The surface that this nanobody covers on a fimbrial biogenesis chaperone from Escherichia coli is built from several strands, their neighbouring loops and a small piece of helix. It mixes hydrophobic side chains with lysines, histidines and accessible backbone groups. None of the binders described here has been made or assayed; all structures and binding effects are computed.

Target sequence: MQLAIRSRIKFFFRPAHLKLTPNDAYLKVTWHQEEGRIKAVNPTPYYITYNKIAVDQNKHLTPVEHGGMIPPFSSTVFALKGRTAPASKVSWVIVNDYGGYQQGESVLE

Starting nanobody: QVQLVESGGGLVQAEGSLRLSCLVSGDIGDLYSLGWYRQAPGKQREFVARILSNGETTYADSVRGRFTISKDNSKKTLYLQMGSLQPEDTAVYYCRLIIYGDYWGQGTQVTVSS

Predicted structure:
């Protein structure tokens, strides 16, 4: 459980600003386009759950077949629902820790 | 207590090679992300490469095929082997560790001359 992990962090990690929060973890995901697929890499200790994911090519959105979860320190590959040309952005909707949805965009690396 | 110390930067001619090192001190546990980022003059810091604790590596498109990230657990050292270097690879290169905190080294300068 993320809260239990946070409660056991020792104070010798001394700029407090180094501590990650669950709400900021999704900003650290990197996105990599592969043929017919998009790979998301979660470098954080938190689960990240996507309700929607699409690659964005000049306002033409190609969604993934299924959203899903990226476990801590792991990656997930999402199949796209159609042909794709190289894109520069990914649009996504996450499920945040408060049970709500949050929309955003990321660059493709 | 966690510290990251980069080394291995310097001046190199185009098409040359360099290996960057990042010494990781402190206990980082079994689950982590180690990576390299770089920042060229006048540009935003950008992702270069990452290795997850499970061994999975990921590269930015701009370096795939030329750079190799690796780790030596016995030496607690992260490496970036950079080959076929070009002037656009000139940047300060930063080591990054993510566990339950987000830690950066101070950076090492790489300059590629034409």
């Amino acid at each position: 459980m993320q809260l239990a992990i946070r409660s056991r962090i020792k104070f010798f990690f001394r700029p407090a600003h180094l501590k990650l929060t669950p709400n900021d973890a999704y900003l650290k995901v990197t996105w990599h386009q592969e043929e017919g697929r998009i790979k998301a890499v979660n470098p954080t200790p938190y689960y990240i759950t996507y309700n929607k994911i699409a690659v964005d090519q000049n306002k033409h959105l190609t969604p993934v077949e299924h959203g899903g979860m990226i476990p801590p320190f792991s990656s997930t590959v999402f199949a796209l629902k159609g042909r794709t040309a190289p894109a520069s952005k990914v649009s996504w909707v996450i499920v945040n820790d408060y049970g709500g949805y949050q929309q955003g965009e990321s660059v493709l690396e | 207590q966690v510290q990251l110390v980069e080394s291995g930067g310097g001046l190199v001619q185009a098409e040359g090679s360099l290996r960057l090192s990042c010494l990781v001190s402190g206990d980082i546990g079994d689950l982590y992300s180690l990576g390299w980022y770089r920042q060229a003059p006048g540009k935003q810091r950008e992702f270069v490469a990452r290795i997850l604790s499970n061994g999975e590596t990921t590269y930015a498109d701009s370096v795939r095929g030329r750079f190799t990230i690796s780790k030596d657990n016995s030496k607690k050292t992260l490496y970036l082997q950079m080959g076929s270097l070009q002037p656009e690879d000139t940047a300060v290169y930063y080591c990054r560790l993510i566990i339950y905190g987000d830690y950066w080294g101070q950076g090492t300068q790489v300059t590629v001359s034409s």

Numbering runs sequentially along each chain, without an antibody scheme, and every mutation is in the binder. At the start, the binder's CDR1 rests against target P43 and F73. CDR2 covers target V41 and makes polar contacts with T30, K39 and S75. CDR3 follows the target backbone at L18 and L20 and reaches K28, while the framework meets target H32 and E109.

Here Y59W/I99S/G101D raises predicted binding. In CDR2, Y59 only brushes target H32, whereas W59 forms a backbone hydrogen bond to it, and binder T58 loses its packing on that histidine. In CDR3, positions 99 and 101 remain in glancing contact around target L20. The contacts do not establish which mutation is responsible. All three are carried forward.

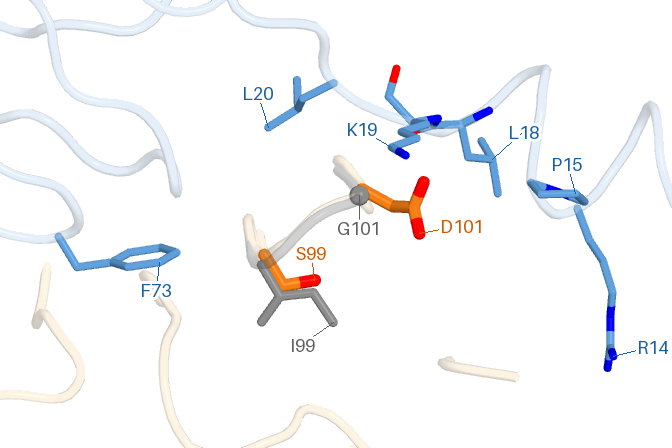
G101D and I99S near target L18, K19, L20 and F73, with old side chains in gray, new ones in orange and target residues in blue. The close-ups each come from a single predicted structure, whose polar contacts are dashed; some don't hold up in repeat predictions, and the text doesn't count them.

The expected effect of S33N/L52I on affinity is strongly detrimental. Before mutation, S33 in CDR1 sits against target P43, and L52 in CDR2 lies across target V41, F73 and S74. Afterwards the binder has no reliably modelled position. Asparagine adds bulk and isoleucine branches closer to the backbone, so either might upset a close fit. Neither is kept.

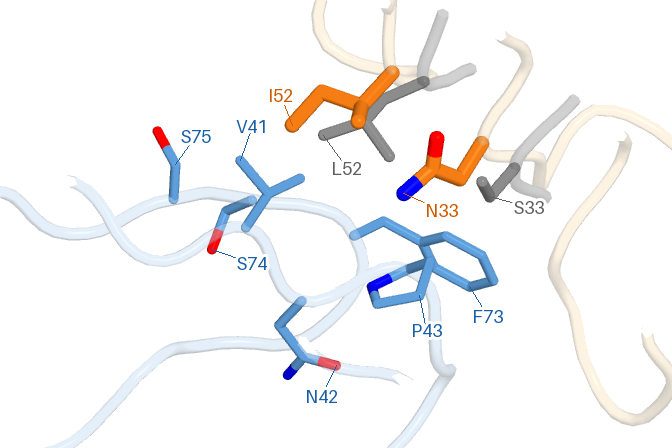
L52I and S33N with target V41, P43, F73 and S74.

Carrying the reversion W59Y, the binder roughly matches the best design so far in predicted binding. The backbone hydrogen bond to target H32 fades to a light touch, while binder T58 regains packing on H32 and binder D61 packs against target E109. Tryptophan therefore seems dispensable, which points to the CDR3 mutations as the source of the earlier gain. W59 stays.

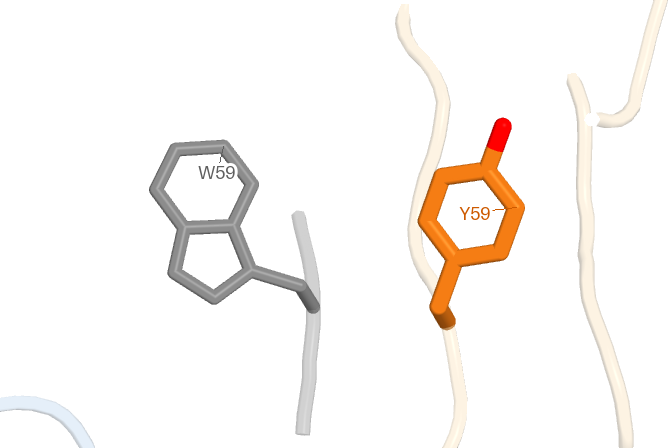
W59Y, with no target residue near enough to be drawn.

Between the best design so far and the I98V/D101G mutant, the predicted binding favors the former by a wide margin. I98 in CDR3 lies against target L20 and P43, and D101 skims target L18 to L20; the mutant yields no trustworthy complex. Valine shortens a hydrophobic contact and glycine may loosen the loop, although the starting design docks with G101.

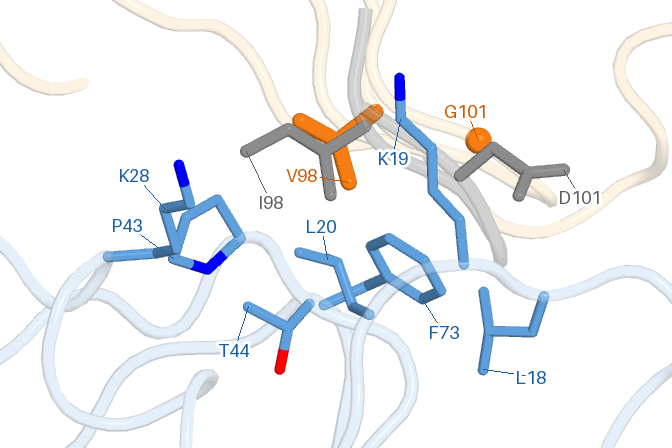
I98V and D101G with target L18, K19, L20 and P43.

In the S33T/S53T mutant, modelled recognition of the target is far poorer than in the best design so far. S33 contacts target P43, and S53 in CDR2 grazes target F73. With threonines in their place, the binding arrangement becomes uncertain. Each gains only a methyl group, suggesting that at least one site has little room for branching. Both mutations are dropped.

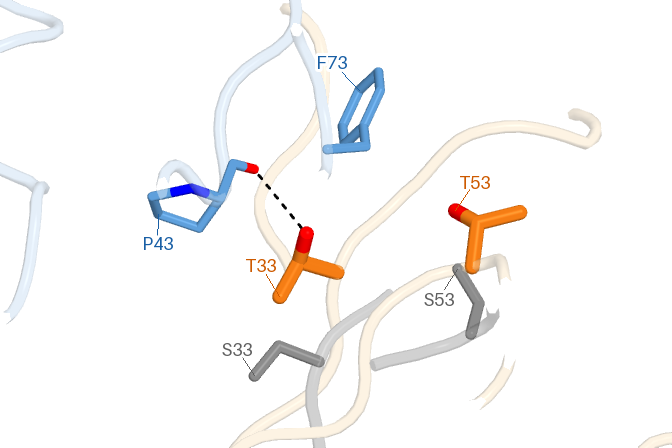
S33T and S53T with target P43 and F73.

S33A raises predicted binding. Alanine packs against target P43 just as serine does, but lacks the hydroxyl. A proline ring offers no hydrogen-bond donor or acceptor on its carbon face, so a small nonpolar neighbour plausibly fits at a lower cost in desolvation. This also agrees with the poor showing of the mutants containing larger residues here. A33 joins the best design so far.

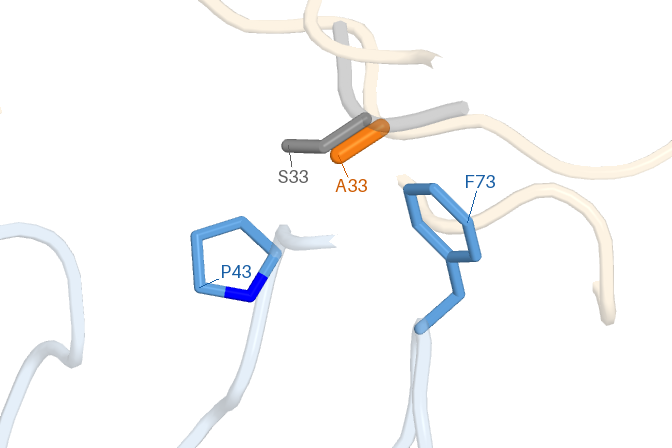
S33A with target P43 and F73.

For affinity, R50L/T58Y/I98W is expected to be highly detrimental. In CDR2, R50 hydrogen-bonds to target T30 and leans on P43, while T58 meets target K39 and V41; I98 also rests on P43. The mutant cannot be placed with confidence. Leucine cannot supply the hydrogen bond, and the aromatic rings may crowd the interface, but their separate effects are unknown.

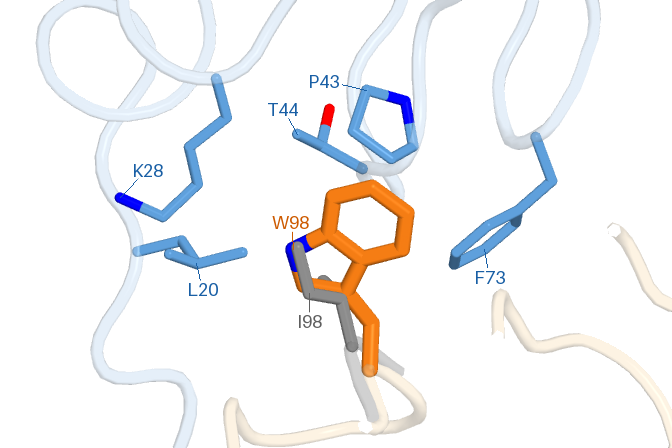
I98W, with the mutant laid onto the earlier design's pose, near target L20, K28, P43 and F73.

With L52Q/D101E, the binder falls far short of the best design so far in computed binding. Where leucine spans target V41, F73 and S74, glutamine retains only F73. The longer E101 packs on target H17, which D101 merely brushes. The likely cost is a polar amide on a largely hydrophobic patch, though the glutamate may contribute. L52 and D101 remain.

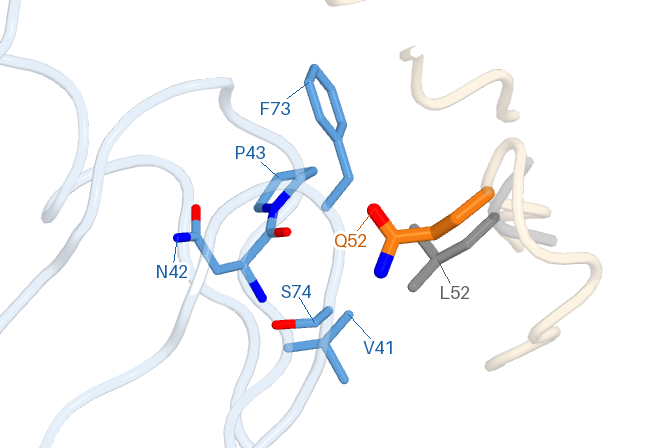
L52Q with target V41, P43, F73 and S74.

Set against E56N/D101I, the best design so far is predicted to be much the better binder. E56 in CDR2 forms a salt bridge with target K39 and a hydrogen bond with target S75. The shorter, neutral asparagine holds no lasting contact. I101 gains packing on target H17, which apparently cannot make up for removing the two carboxylates.

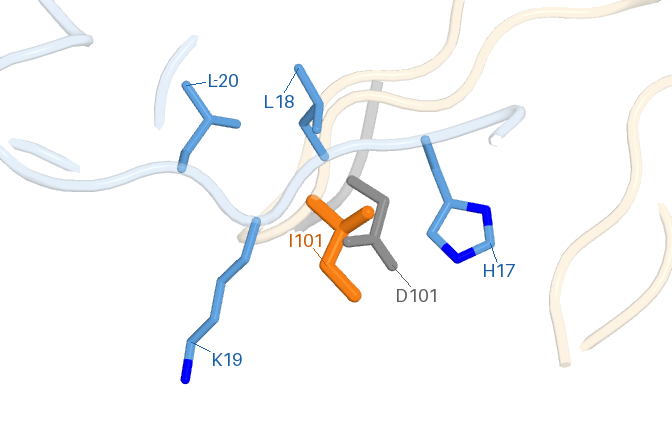
D101I with target H17, L18, K19 and L20.

In the Y32W mutant, predicted recognition is about equal to that of the best design so far. Both rings at this CDR1 position make only marginal contact with target F73, so the larger one seems to bury little extra target surface. Y32 is retained.

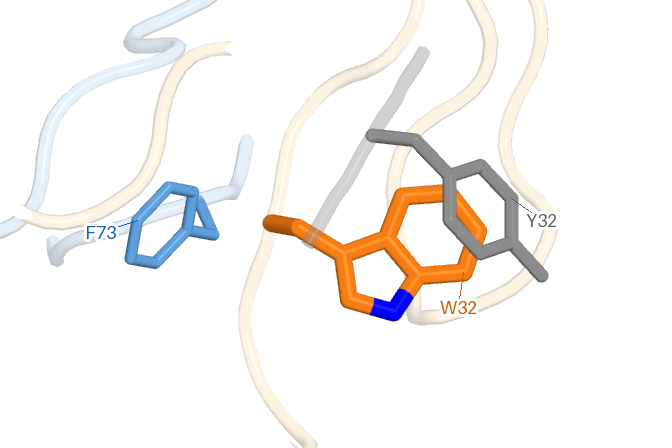
Y32W with target F73.

Here L31R/Y100E raises predicted binding. R31 in CDR1 packs on target F73 as leucine does, a contact that arginine's long chain and flat end can both support. In CDR3, Y100 grazes target K19 and L20, and E100 only L20. The notable changes are next door: binder D101 now hydrogen-bonds to target H17 and the backbone of L20, while binder D102 gives up its salt bridge to target K28. The gain may come from this reseating of the loop, and cannot be assigned to either mutation. Both are carried forward.

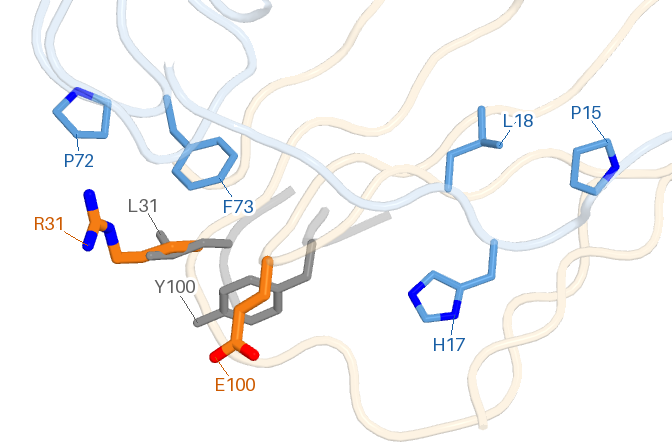
Y100E and L31R with target H17, L18, P72 and F73.

The expected effect of I98P/D101G on affinity is severely detrimental. I98 covers target P43 and D101 is bonded to target H17 and L20, but no dependable pose emerges once they are replaced. Proline restricts the backbone and glycine removes the hydrogen-bonding side chain, so either could unsettle CDR3. The pair is discarded.

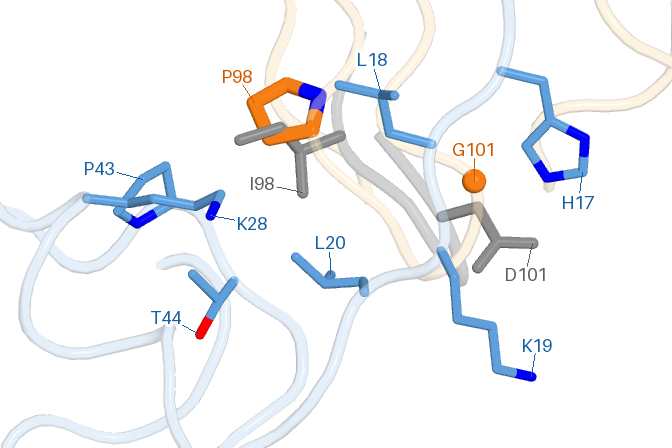
I98P and D101G, with the mutant laid onto the earlier design's pose, near target H17, L20 and P43.

Bearing R50F/E56T/W59H, the binder underperforms the best design so far in predicted binding. F50 packs on target T30 and P43 but lacks arginine's hydrogen bond to T30. T56 loses the salt bridge to target K39 and scarcely reaches S75, and H59 only skims target H32. Binder L52 also leaves target F73, and D101 loses its hydrogen bonds. Binder T58 picks up target H32 and K39, and D102 regains target K28, but these contacts seem an inadequate exchange.

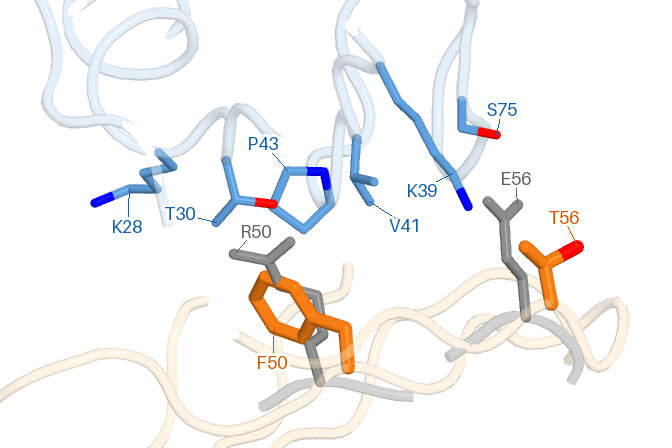
R50F and E56T with target T30, K39, P43 and S75.

Of the Y32V/D102F mutant and the best design so far, the latter is by far the stronger predicted binder. Y32 has little contact with target F73, whereas D102 pairs its backbone with target L18 and packs on L18 and L20. The mutant's placement is unresolved. A phenyl ring may disturb that backbone pairing, or valine may deprive CDR1 of internal support.

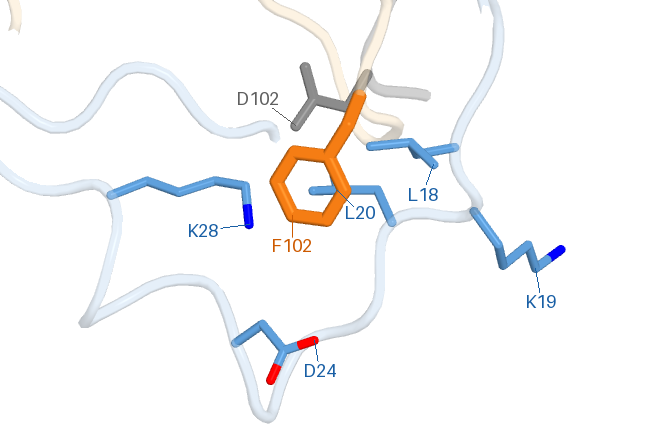
D102F, with the mutant laid onto the earlier design's pose, near target L18, L20 and K28.

In the R50K/W59F mutant, computed recognition is poorer than in the best design so far. Lysine keeps the hydrogen bond to target T30 and the contact with V41, but no longer covers P43. F59 loses the backbone hydrogen bond to target H32, while binder T58 gains H32 and D102 regains target K28. Since tyrosine is tolerated at position 59, the loss of arginine's broad, flat group is the likelier cause. Neither mutation is kept.

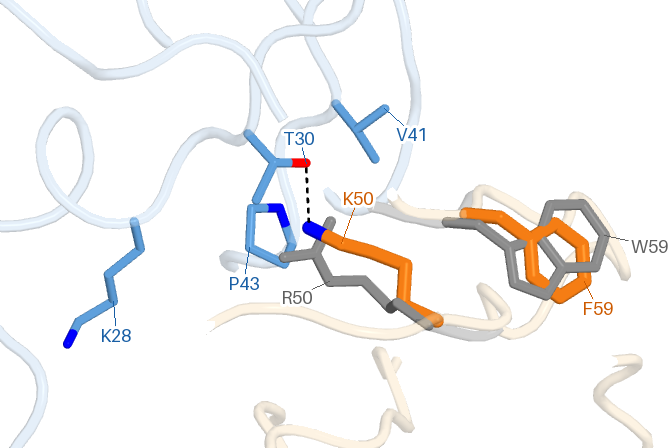
R50K and W59F with target T30, V41 and P43.

R50K/D102N sharply lowers predicted binding. The nanobody adopts a different pose, in which K50 leaves the site around target T30, V41 and P43 and hydrogen-bonds to the backbone of target A87 and L108. N102 keeps none of the aspartate's hold on target L18 and L20. Because the previous K50 mutant stays at the original site, D102 may help to fix the orientation.

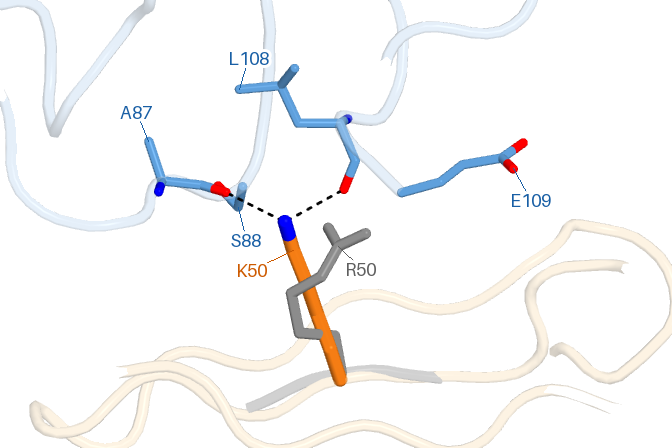
R50K, with the old binder laid onto the new pose, near target A87, S88, L108 and E109.

In affinity, L52I/E56Q is expected to be strongly detrimental. Isoleucine reaches the same target residues as leucine, V41, F73 and S74. Glutamine preserves the hydrogen bond to target S75 but cannot form the salt bridge to K39. Binder D101 again loses its bonds to target H17 and L20 as D102 returns to target K28. The missing charge is a plausible cause, although isoleucine's shape may also matter.

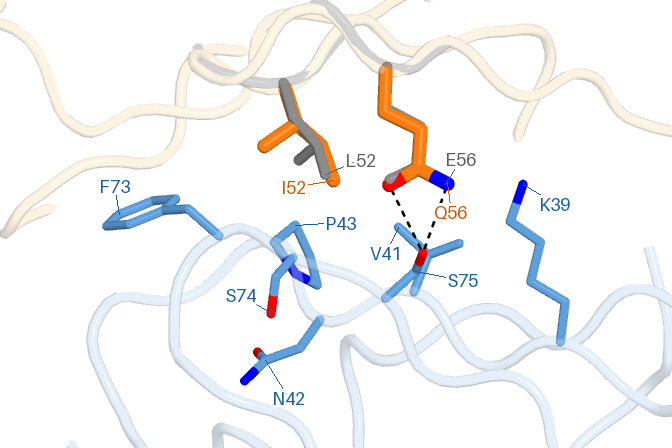
L52I and E56Q with target K39, V41, F73 and S75.

The best design overall carries L31R/S33A/Y59W/I99S/Y100E/G101D. It is predicted to bind far better than the starting nanobody, with a confidently modelled interface.

Final nanobody: QVQLVESGGGLVQAEGSLRLSCLVSGDIGDRYALGWYRQAPGKQREFVARILSNGETTWADSVRGRFTISKDNSKKTLYLQMGSLQPEDTAVYYCRLISEDDYWGQGTQVTVSS

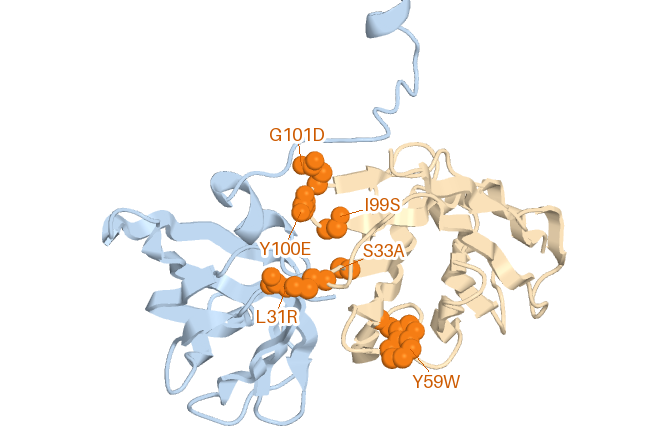
The final complex, with the target in pale blue, the binder in pale orange and the side chains that differ from the start as orange spheres.

On the target's V41, P43 and F73 patch, the predictions favor a close, mostly nonpolar fit: a small alanine at binder position 33, leucine at 52 and isoleucine at 98. Beside it, they favor arginine at 50, which combines packing with a hydrogen bond to target T30, and glutamate at 56, which reaches both target K39 and S75. Along the target's A16 to L20 loop, they favor aspartates at 101 and 102, the first bonding to H17 and the L20 backbone, the second pairing its backbone with L18. A salt bridge to target K28 appears dispensable. Binder R31 and E100 are favored as a pair, while positions 32 and 59 accept either tyrosine or tryptophan.

The predictions argue against larger residues at 33, reshaping the side chains at 52 and 98, replacing R50, and removing the charge at 56, 101 or 102. These cautions rest on combined mutations, so they are less certain position by position than the preference for alanine against target P43.